The target is UPF0122 protein FN960_11280, from Bacilli.

Target sequence: MLDKTLRMNYLFDFYHSLLTLKQREYMSQYYLDDFSLGEIAEQFEVSRQAVYDNIKRTEAMLEEYENKLRLLEKFEERTRLLTQMKTAIQQNATPDEMQNLIDMIEKLD

Starting minibinder: DEDEEEEELQRFLLSLLAFAAEKSGVFNLESFRRFTSYIDEVRREYGDDEDDPEELVLFIARGFYDIFFNQ

Here is the predicted structure of the unmutated complex.
């Protein structure tokens, strides 16, 4: 399970093109560039509370996109299945076992 | 009032993508990436203040159809 910061980085990477310019700028500075709320507020000449409120709304929007589109969930499941395939190869899995894993990966698409 | 217009566009994009995600075999990572790349291109070419916001929505709708439903 990803911690909050890592999860937000993944969601931002998947969905940033769907955010407004202001949302992208605040999230990028806060999560990717490690600026404080105060530093962002000073740069954009707004209150610290306004920055915080925008970031919280943006976090909720990213979660709503993920709830509906599931790109991160599918990415995580694909990664898990690919790891299982590597293990199965090392353990001389039968063709039927490999076909099952392939079918599960195809079902994610 | 720019924030309100941008939030309306954001909700419009979500409604389009949620519709595509409900269709079997239409929505996947590849088609999503094609759509977001198209949105980036549209914003770059038509995001200036002199462009009609409703025309932007029409370009987005056309790209959505072409990417998810065009034969």
């Amino acid at each position: 399970m990803l911690d909050k910061t890592l999860r937000m980085n993944y969601l931002f990477d998947f969905y940033h093109s769907l955010l407004t310019l202001k949302q992208r700028e605040y999230m990028s500075q806060y999560y990717l560039d490690d600026f404080s709320l105060g530093e962002i507020a000073e740069q954009f000449e707004v209150s610290r509370q306004a920055v915080y409120d925008n970031i919280k709304r943006t976090e909720a929007m990213l979660e709503e996109y993920e709830n509906k589109l599931r790109l991160l969930e599918k990415f995580e499941e694909r990664t898990r299945l690919l790891t299982q395939m590597k293990t199965a190869i090392q353990q001389n899995a039968t063709p039927d076992e490999m076909q099952n894993l392939i079918d599960m990966i195809e079902k994610l698409d | 009032d720019e924030d309100e217009e941008e939030e309306e566009l954001q909700r419009f994009l979500l409604s389009l993508l949620a519709f595509a995600a409900e269709k079997s075999g239409v929505f996947n990572l590849e088609s999503f990436r094609r759509f977001t790349s198209y949105i980036d291109e549209v914003r770059r070419e038509y995001g200036d203040d002199e462009d009609d916001p409703e025309e932007l929505v029409l370009f987005i709708a056309r790209g959505f159809y072409d990417i998810f439903f065009n034969q």

All structures and effects described here are computational predictions, not measurements.

## Design 1

With arginine in place of the binder's Gln10 and isoleucine in place of Leu17, predicted affinity falls sharply. Originally, both sit on helix 1, with Gln10 hydrogen bonding to target Gln23 and Tyr65, and Leu17 lying against target Leu18 and Leu69. The variant cannot be placed reliably, and neither substitution can be blamed alone.

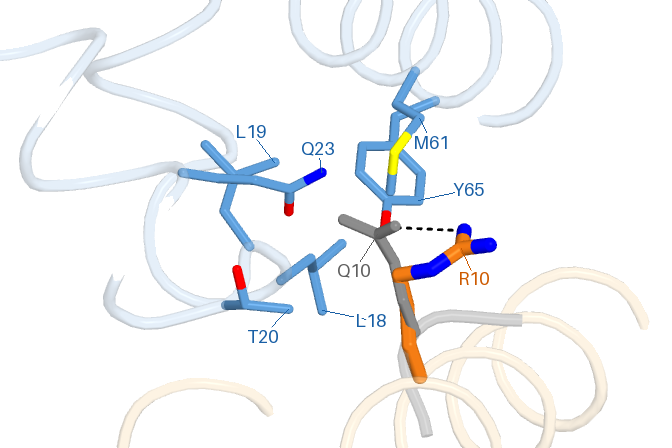
Arginine (orange) in place of Gln10 (gray), with target residues including Gln23 and Tyr65 in blue. The close-ups each come from a single predicted structure, whose polar contacts are dashed; only those that persist from model to model count as bonds in the text.

## Design 2

Arginine in place of Leu17 and valine in place of Phe35 are expected to hurt the starting design badly. No dependable complex emerges. Phe35, on helix 2, has no lasting target contact, so putting a charge beside the target's hydrophobic Leu18 and Leu69 is the likelier problem.

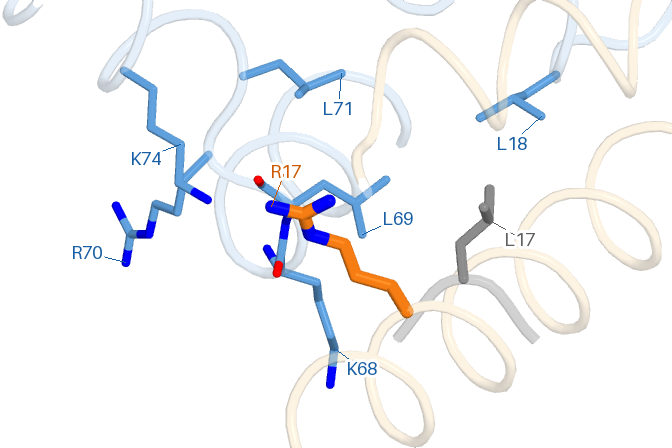
Arginine in place of Leu17, overlaid on the earlier pose near target Leu18 and Leu69.

## Design 3

Valine in place of Leu14 with tyrosine in place of Leu17 greatly underperforms the start in silico. Leu14 normally rests against target Glu64, Tyr65 and Lys68. The new binding geometry is uncertain, but shortening one side chain while enlarging its helical neighbour could spoil the fit.

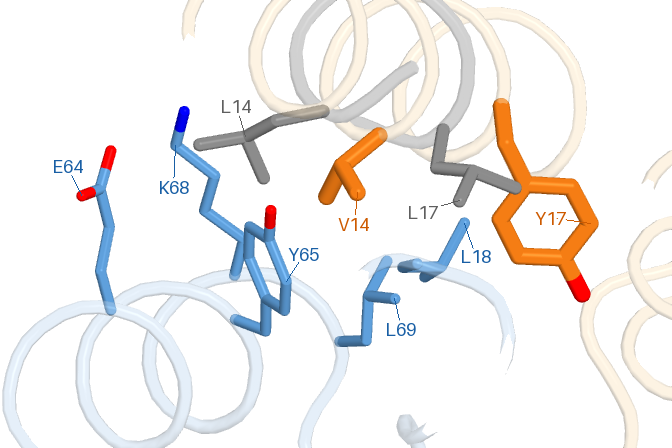
Valine in place of Leu14 and tyrosine in place of Leu17, near target Tyr65, Lys68 and Leu69.

## Design 4

Glutamate in place of both Asp3 and Arg44, aspartate in place of Ser15 and valine in place of Leu56 leave predicted affinity about the same. Position 3 keeps its salt bridge to target Lys22, and the other sites have no steady contact. Binder Arg11 gains a bridge to target Glu64 without net benefit, so the start remains the best design so far.

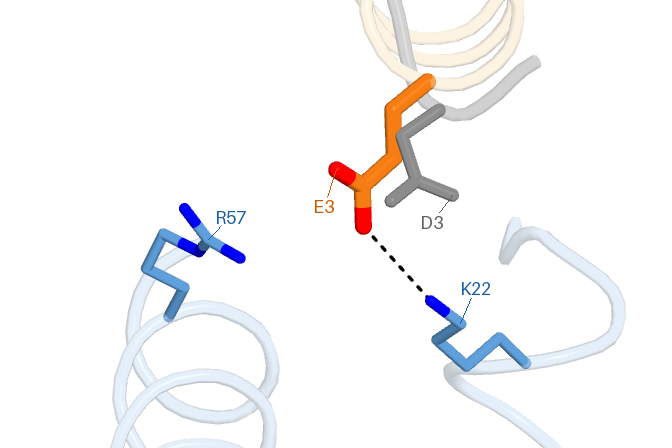
Glutamate in place of Asp3, with target Lys22 and Arg57.

## Design 5

Tyrosine in place of Arg43 is predicted to be harmful. From helix 2, the arginine hydrogen bonds to the backbone of target Ser17 and Leu19. Tyrosine loses those bonds, which probably outweighs any relief of repulsion from target Arg24.

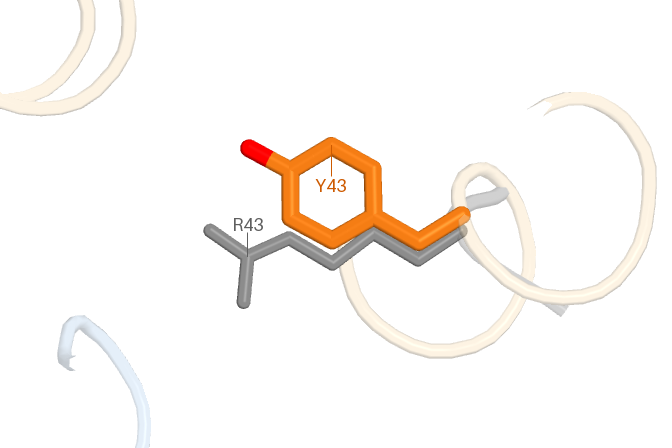
Tyrosine in place of Arg43, with the old binder overlaid on the new pose.

## Design 6

Predicted affinity decreases steeply with isoleucine in place of Gln10 and arginine in place of Phe35. The model finds no convincing bound arrangement. Isoleucine cannot supply glutamine's side-chain hydrogen bonding, and arginine might disturb the binder's own packing.

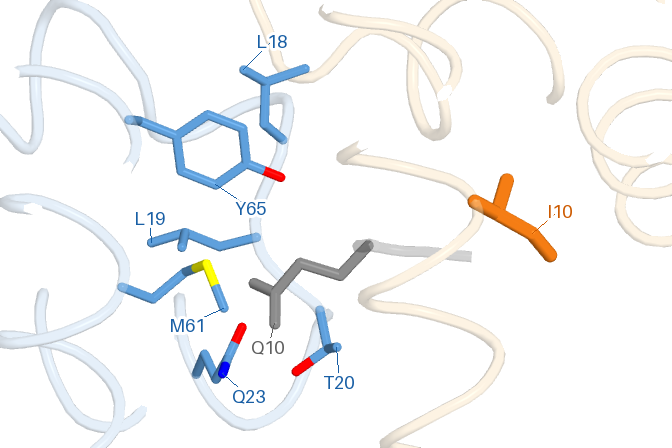
Isoleucine in place of Gln10, overlaid on the earlier pose near target Gln23 and Tyr65.

## Design 7

With valine in place of Ile39, predicted affinity increases, giving a new best design so far. The helix 2 isoleucine only grazes target Ser17, and valine makes no lasting contact. Binder Arg43 is no longer close to target Arg24, which may ease repulsion, but binder Gln10 loses its backbone hydrogen bond to target Tyr65. The contacts do not clearly explain the gain.

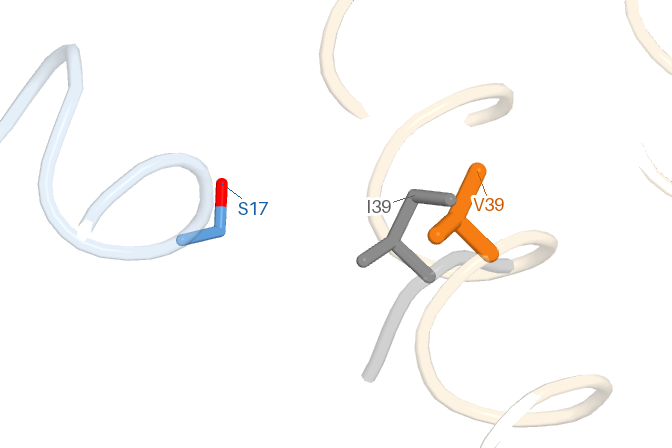
Valine in place of Ile39, beside target Ser17.

## Design 8

Glutamate in place of both Asp3 and Asp40, asparagine in place of Gln10 and serine in place of Asp48 are together predicted to be helpful, and all carry forward.

Glu3 keeps the salt bridge to target Lys22, and its longer side chain now packs against that lysine and target Thr20, also hydrogen bonding to the threonine. Asn10 gives up target Gln23 and Met61 but keeps a hydrogen bond to the backbone of target Leu18 and settles against that residue. Position 40 still brushes target Ser17, and loop position 48 stays out of contact.

Elsewhere, binder Glu7 gains contact with target Thr20, while Leu14 and Ala18 lose target Glu64 and Lys68, respectively. A closer fit around Thr20 may explain the gain, though no substitution is isolated, and Glu3 was also part of the neutral design 4.

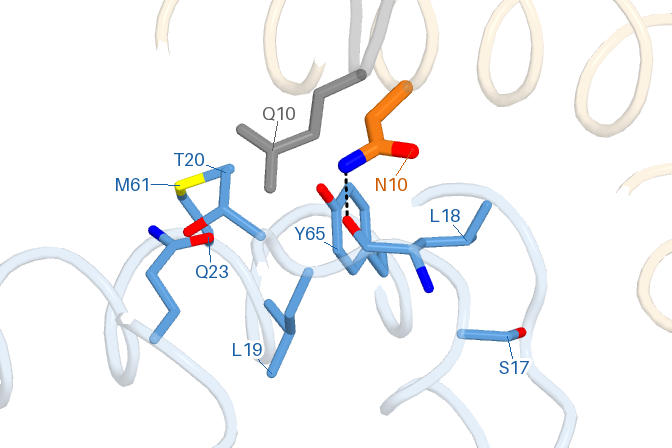
Asparagine in place of Gln10, near target Leu18, Thr20, Gln23 and Met61.

## Design 9

Isoleucine in place of Val39 and phenylalanine in place of Leu56 are predicted to be harmless, but are not kept. Neither site steadily touches the target. Since this undoes design 7 without a clear cost, valine's advantage may depend on its surroundings.

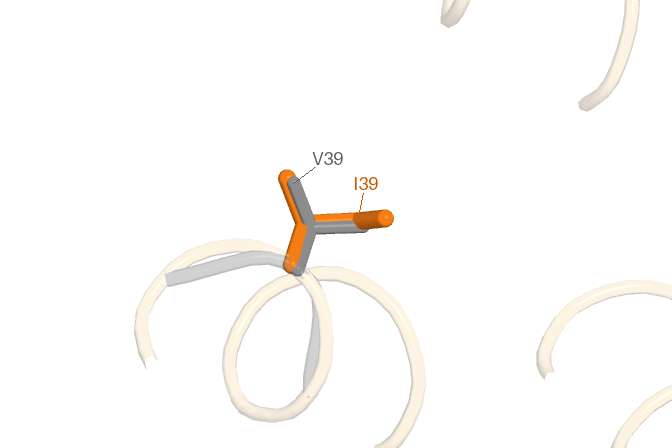
Isoleucine in place of Val39.

## Design 10

This design has isoleucine in place of Phe27, tryptophan in place of Phe32, valine in place of Arg33 and glutamate in place of Thr36, and predicted affinity falls heavily. No trustworthy placement results.

Beforehand, the phenylalanines cover target Tyr15, Leu18, Leu69 and Leu71, Arg33 pairs with target Asp13, and Thr36 meets target Ser17. Reshaping the aromatic pair plausibly breaks its fit to that hydrophobic patch.

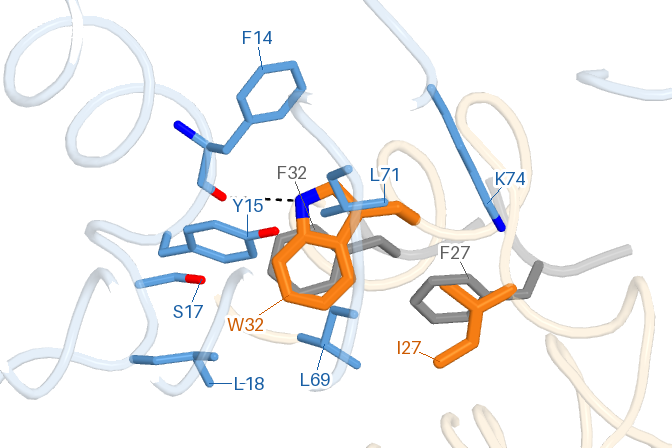
Tryptophan in place of Phe32 and isoleucine in place of Phe27, near target Tyr15, Leu69 and Leu71.

## Design 11

Aspartate in place of Glu7 makes little difference to predicted affinity and is not retained. This helix 1 position trades packing against target Thr20 for a salt bridge to target Arg57, apparently an even exchange.

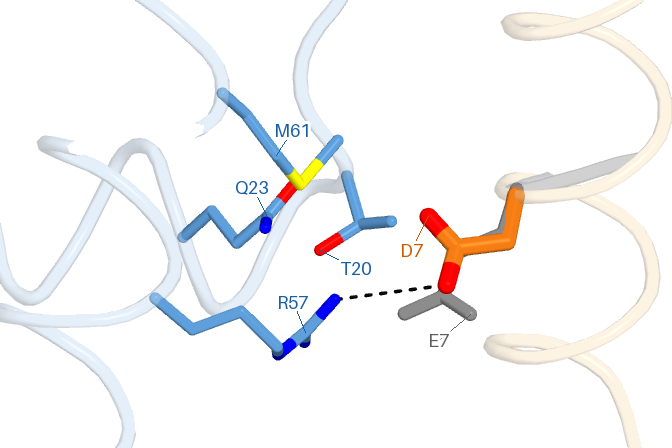
Aspartate in place of Glu7, near target Thr20 and Arg57.

## Design 12

Predicted affinity holds steady with serine in place of Glu6 and valine in place of Arg33, and neither carries forward. Serine preserves the contact with target Thr20. The salt bridges from binder Arg33 to target Asp13 and binder Glu3 to target Lys22 disappear, suggesting that they contribute little.

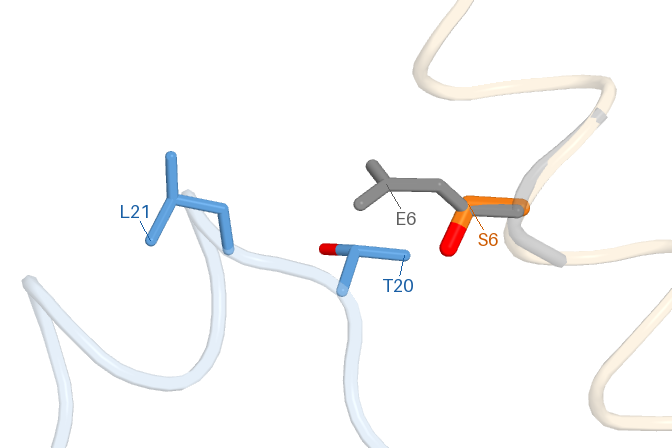
Serine in place of Glu6, with target Thr20 and Leu21.

## Design 13

Tryptophan in place of Asn28 is predicted to be very harmful. The loop asparagine only skims target Leu71, whereas tryptophan lies against target Leu71 and Lys74. Added contact does not explain the loss. Asparagine often caps helices, so it may be shaping the turn into helix 2.

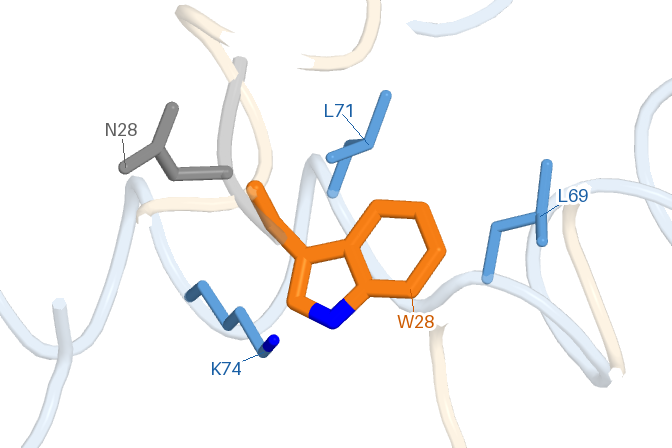
Tryptophan in place of Asn28, near target Leu71 and Lys74.

## Design 14

Asparagine in place of Glu6, tyrosine in place of Leu14, isoleucine in place of Phe27 and aspartate in place of Leu29 are expected to hurt severely. Asn6 still meets target Thr20, while Tyr14 exchanges target Leu69 for Glu64. Ile27 keeps a backbone hydrogen bond to target Lys74 but loses the packing against target Leu69 and Leu71. Asp29 hardly reaches target Phe14, where leucine rested. Lost hydrophobic contact is the likely cause, although binder Glu3 also loses its salt bridge.

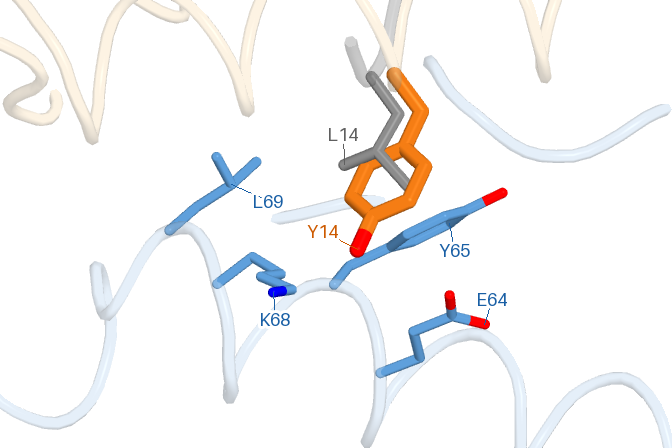
Tyrosine in place of Leu14, with target Glu64, Tyr65, Lys68 and Leu69.

## Design 15

With glutamate in place of Arg44 and arginine in place of Ala61, the binder outperforms design 8 in silico and becomes the best design so far. These sites, on helices 2 and 3, have no stable target contact before or after, so contacts offer no explanation. An effect within the binder is possible. Glu44 also appeared in the neutral design 4, but Arg61 is never tested alone.

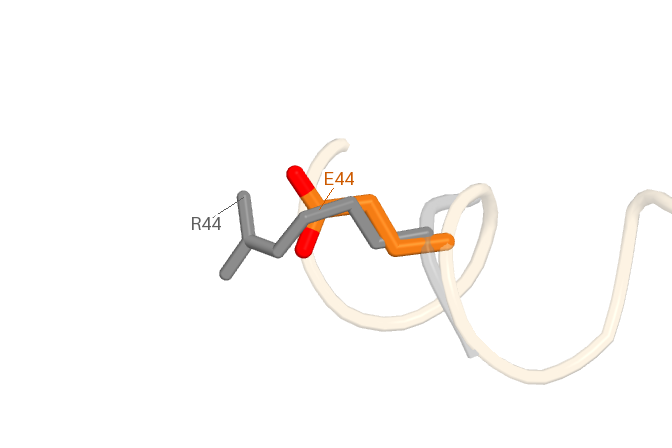
Glutamate in place of Arg44.

## Design 16

Tyrosine in place of Leu17 and leucine in place of Phe32 bring a large decrease in predicted affinity. Both positions keep target Leu69 but lose target Leu18, and position 32 also loses target Leu71. Binder Leu14 takes over from Leu13 against Leu18, and binder Glu7 leaves target Thr20. The hydrophobic patch seems to need particular shapes as well as nonpolar surface.

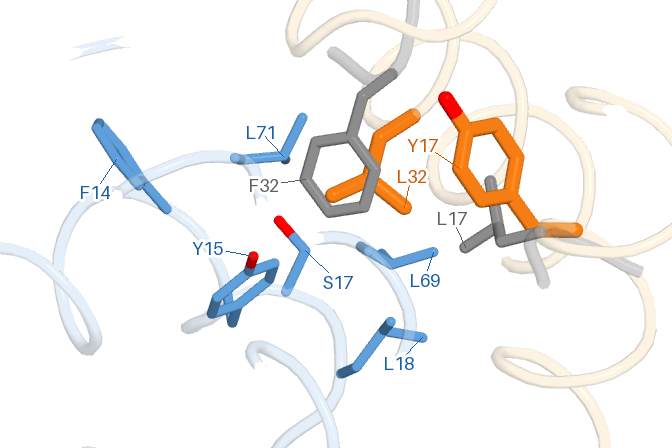
Leucine in place of Phe32 and tyrosine in place of Leu17, near target Leu18, Leu69 and Leu71.

## What the predictions favor

Design 15 is the best overall, combining the substitutions from designs 7, 8 and 15, with predicted affinity far above the start.

Final sequence: DEEEEEEELNRFLLSLLAFAAEKSGVFNLESFRRFTSYVEEVREEYGSDEDDPEELVLFIRRGFYDIFFNQ

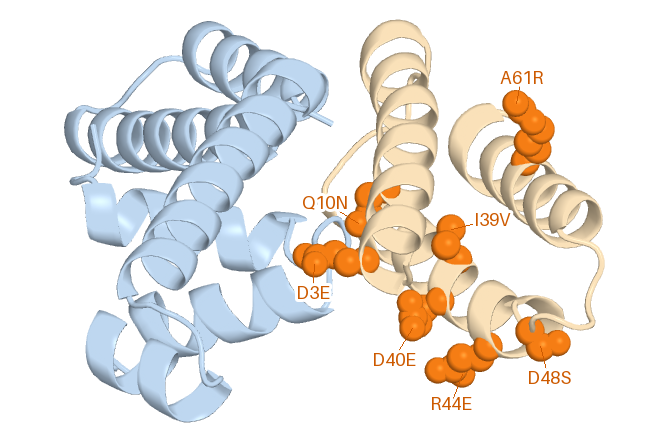
The final complex, with the target pale blue, the binder pale orange and substituted side chains as orange spheres.

The predictions favor a hydrophobic center: binder Leu13, Leu14, Leu17, Phe27, Leu29 and Phe32 covering target Phe14, Tyr15, Leu18, Tyr65, Leu69 and Leu71. Every design altering Leu17, Phe27 or Phe32 fares much worse, though always alongside other substitutions.

Around that center, they favor an amide at binder position 10 to hydrogen bond with the target backbone, and polar residues at 3, 6 and 7 near target Thr20. Individual salt bridges look dispensable. Arginine is preferred over tyrosine at binder position 43, although it is not a steady contact in the final complex.

The changes to avoid, as modelled, are new charges or altered shapes in the hydrophobic center, and bulky tryptophan at binder position 28.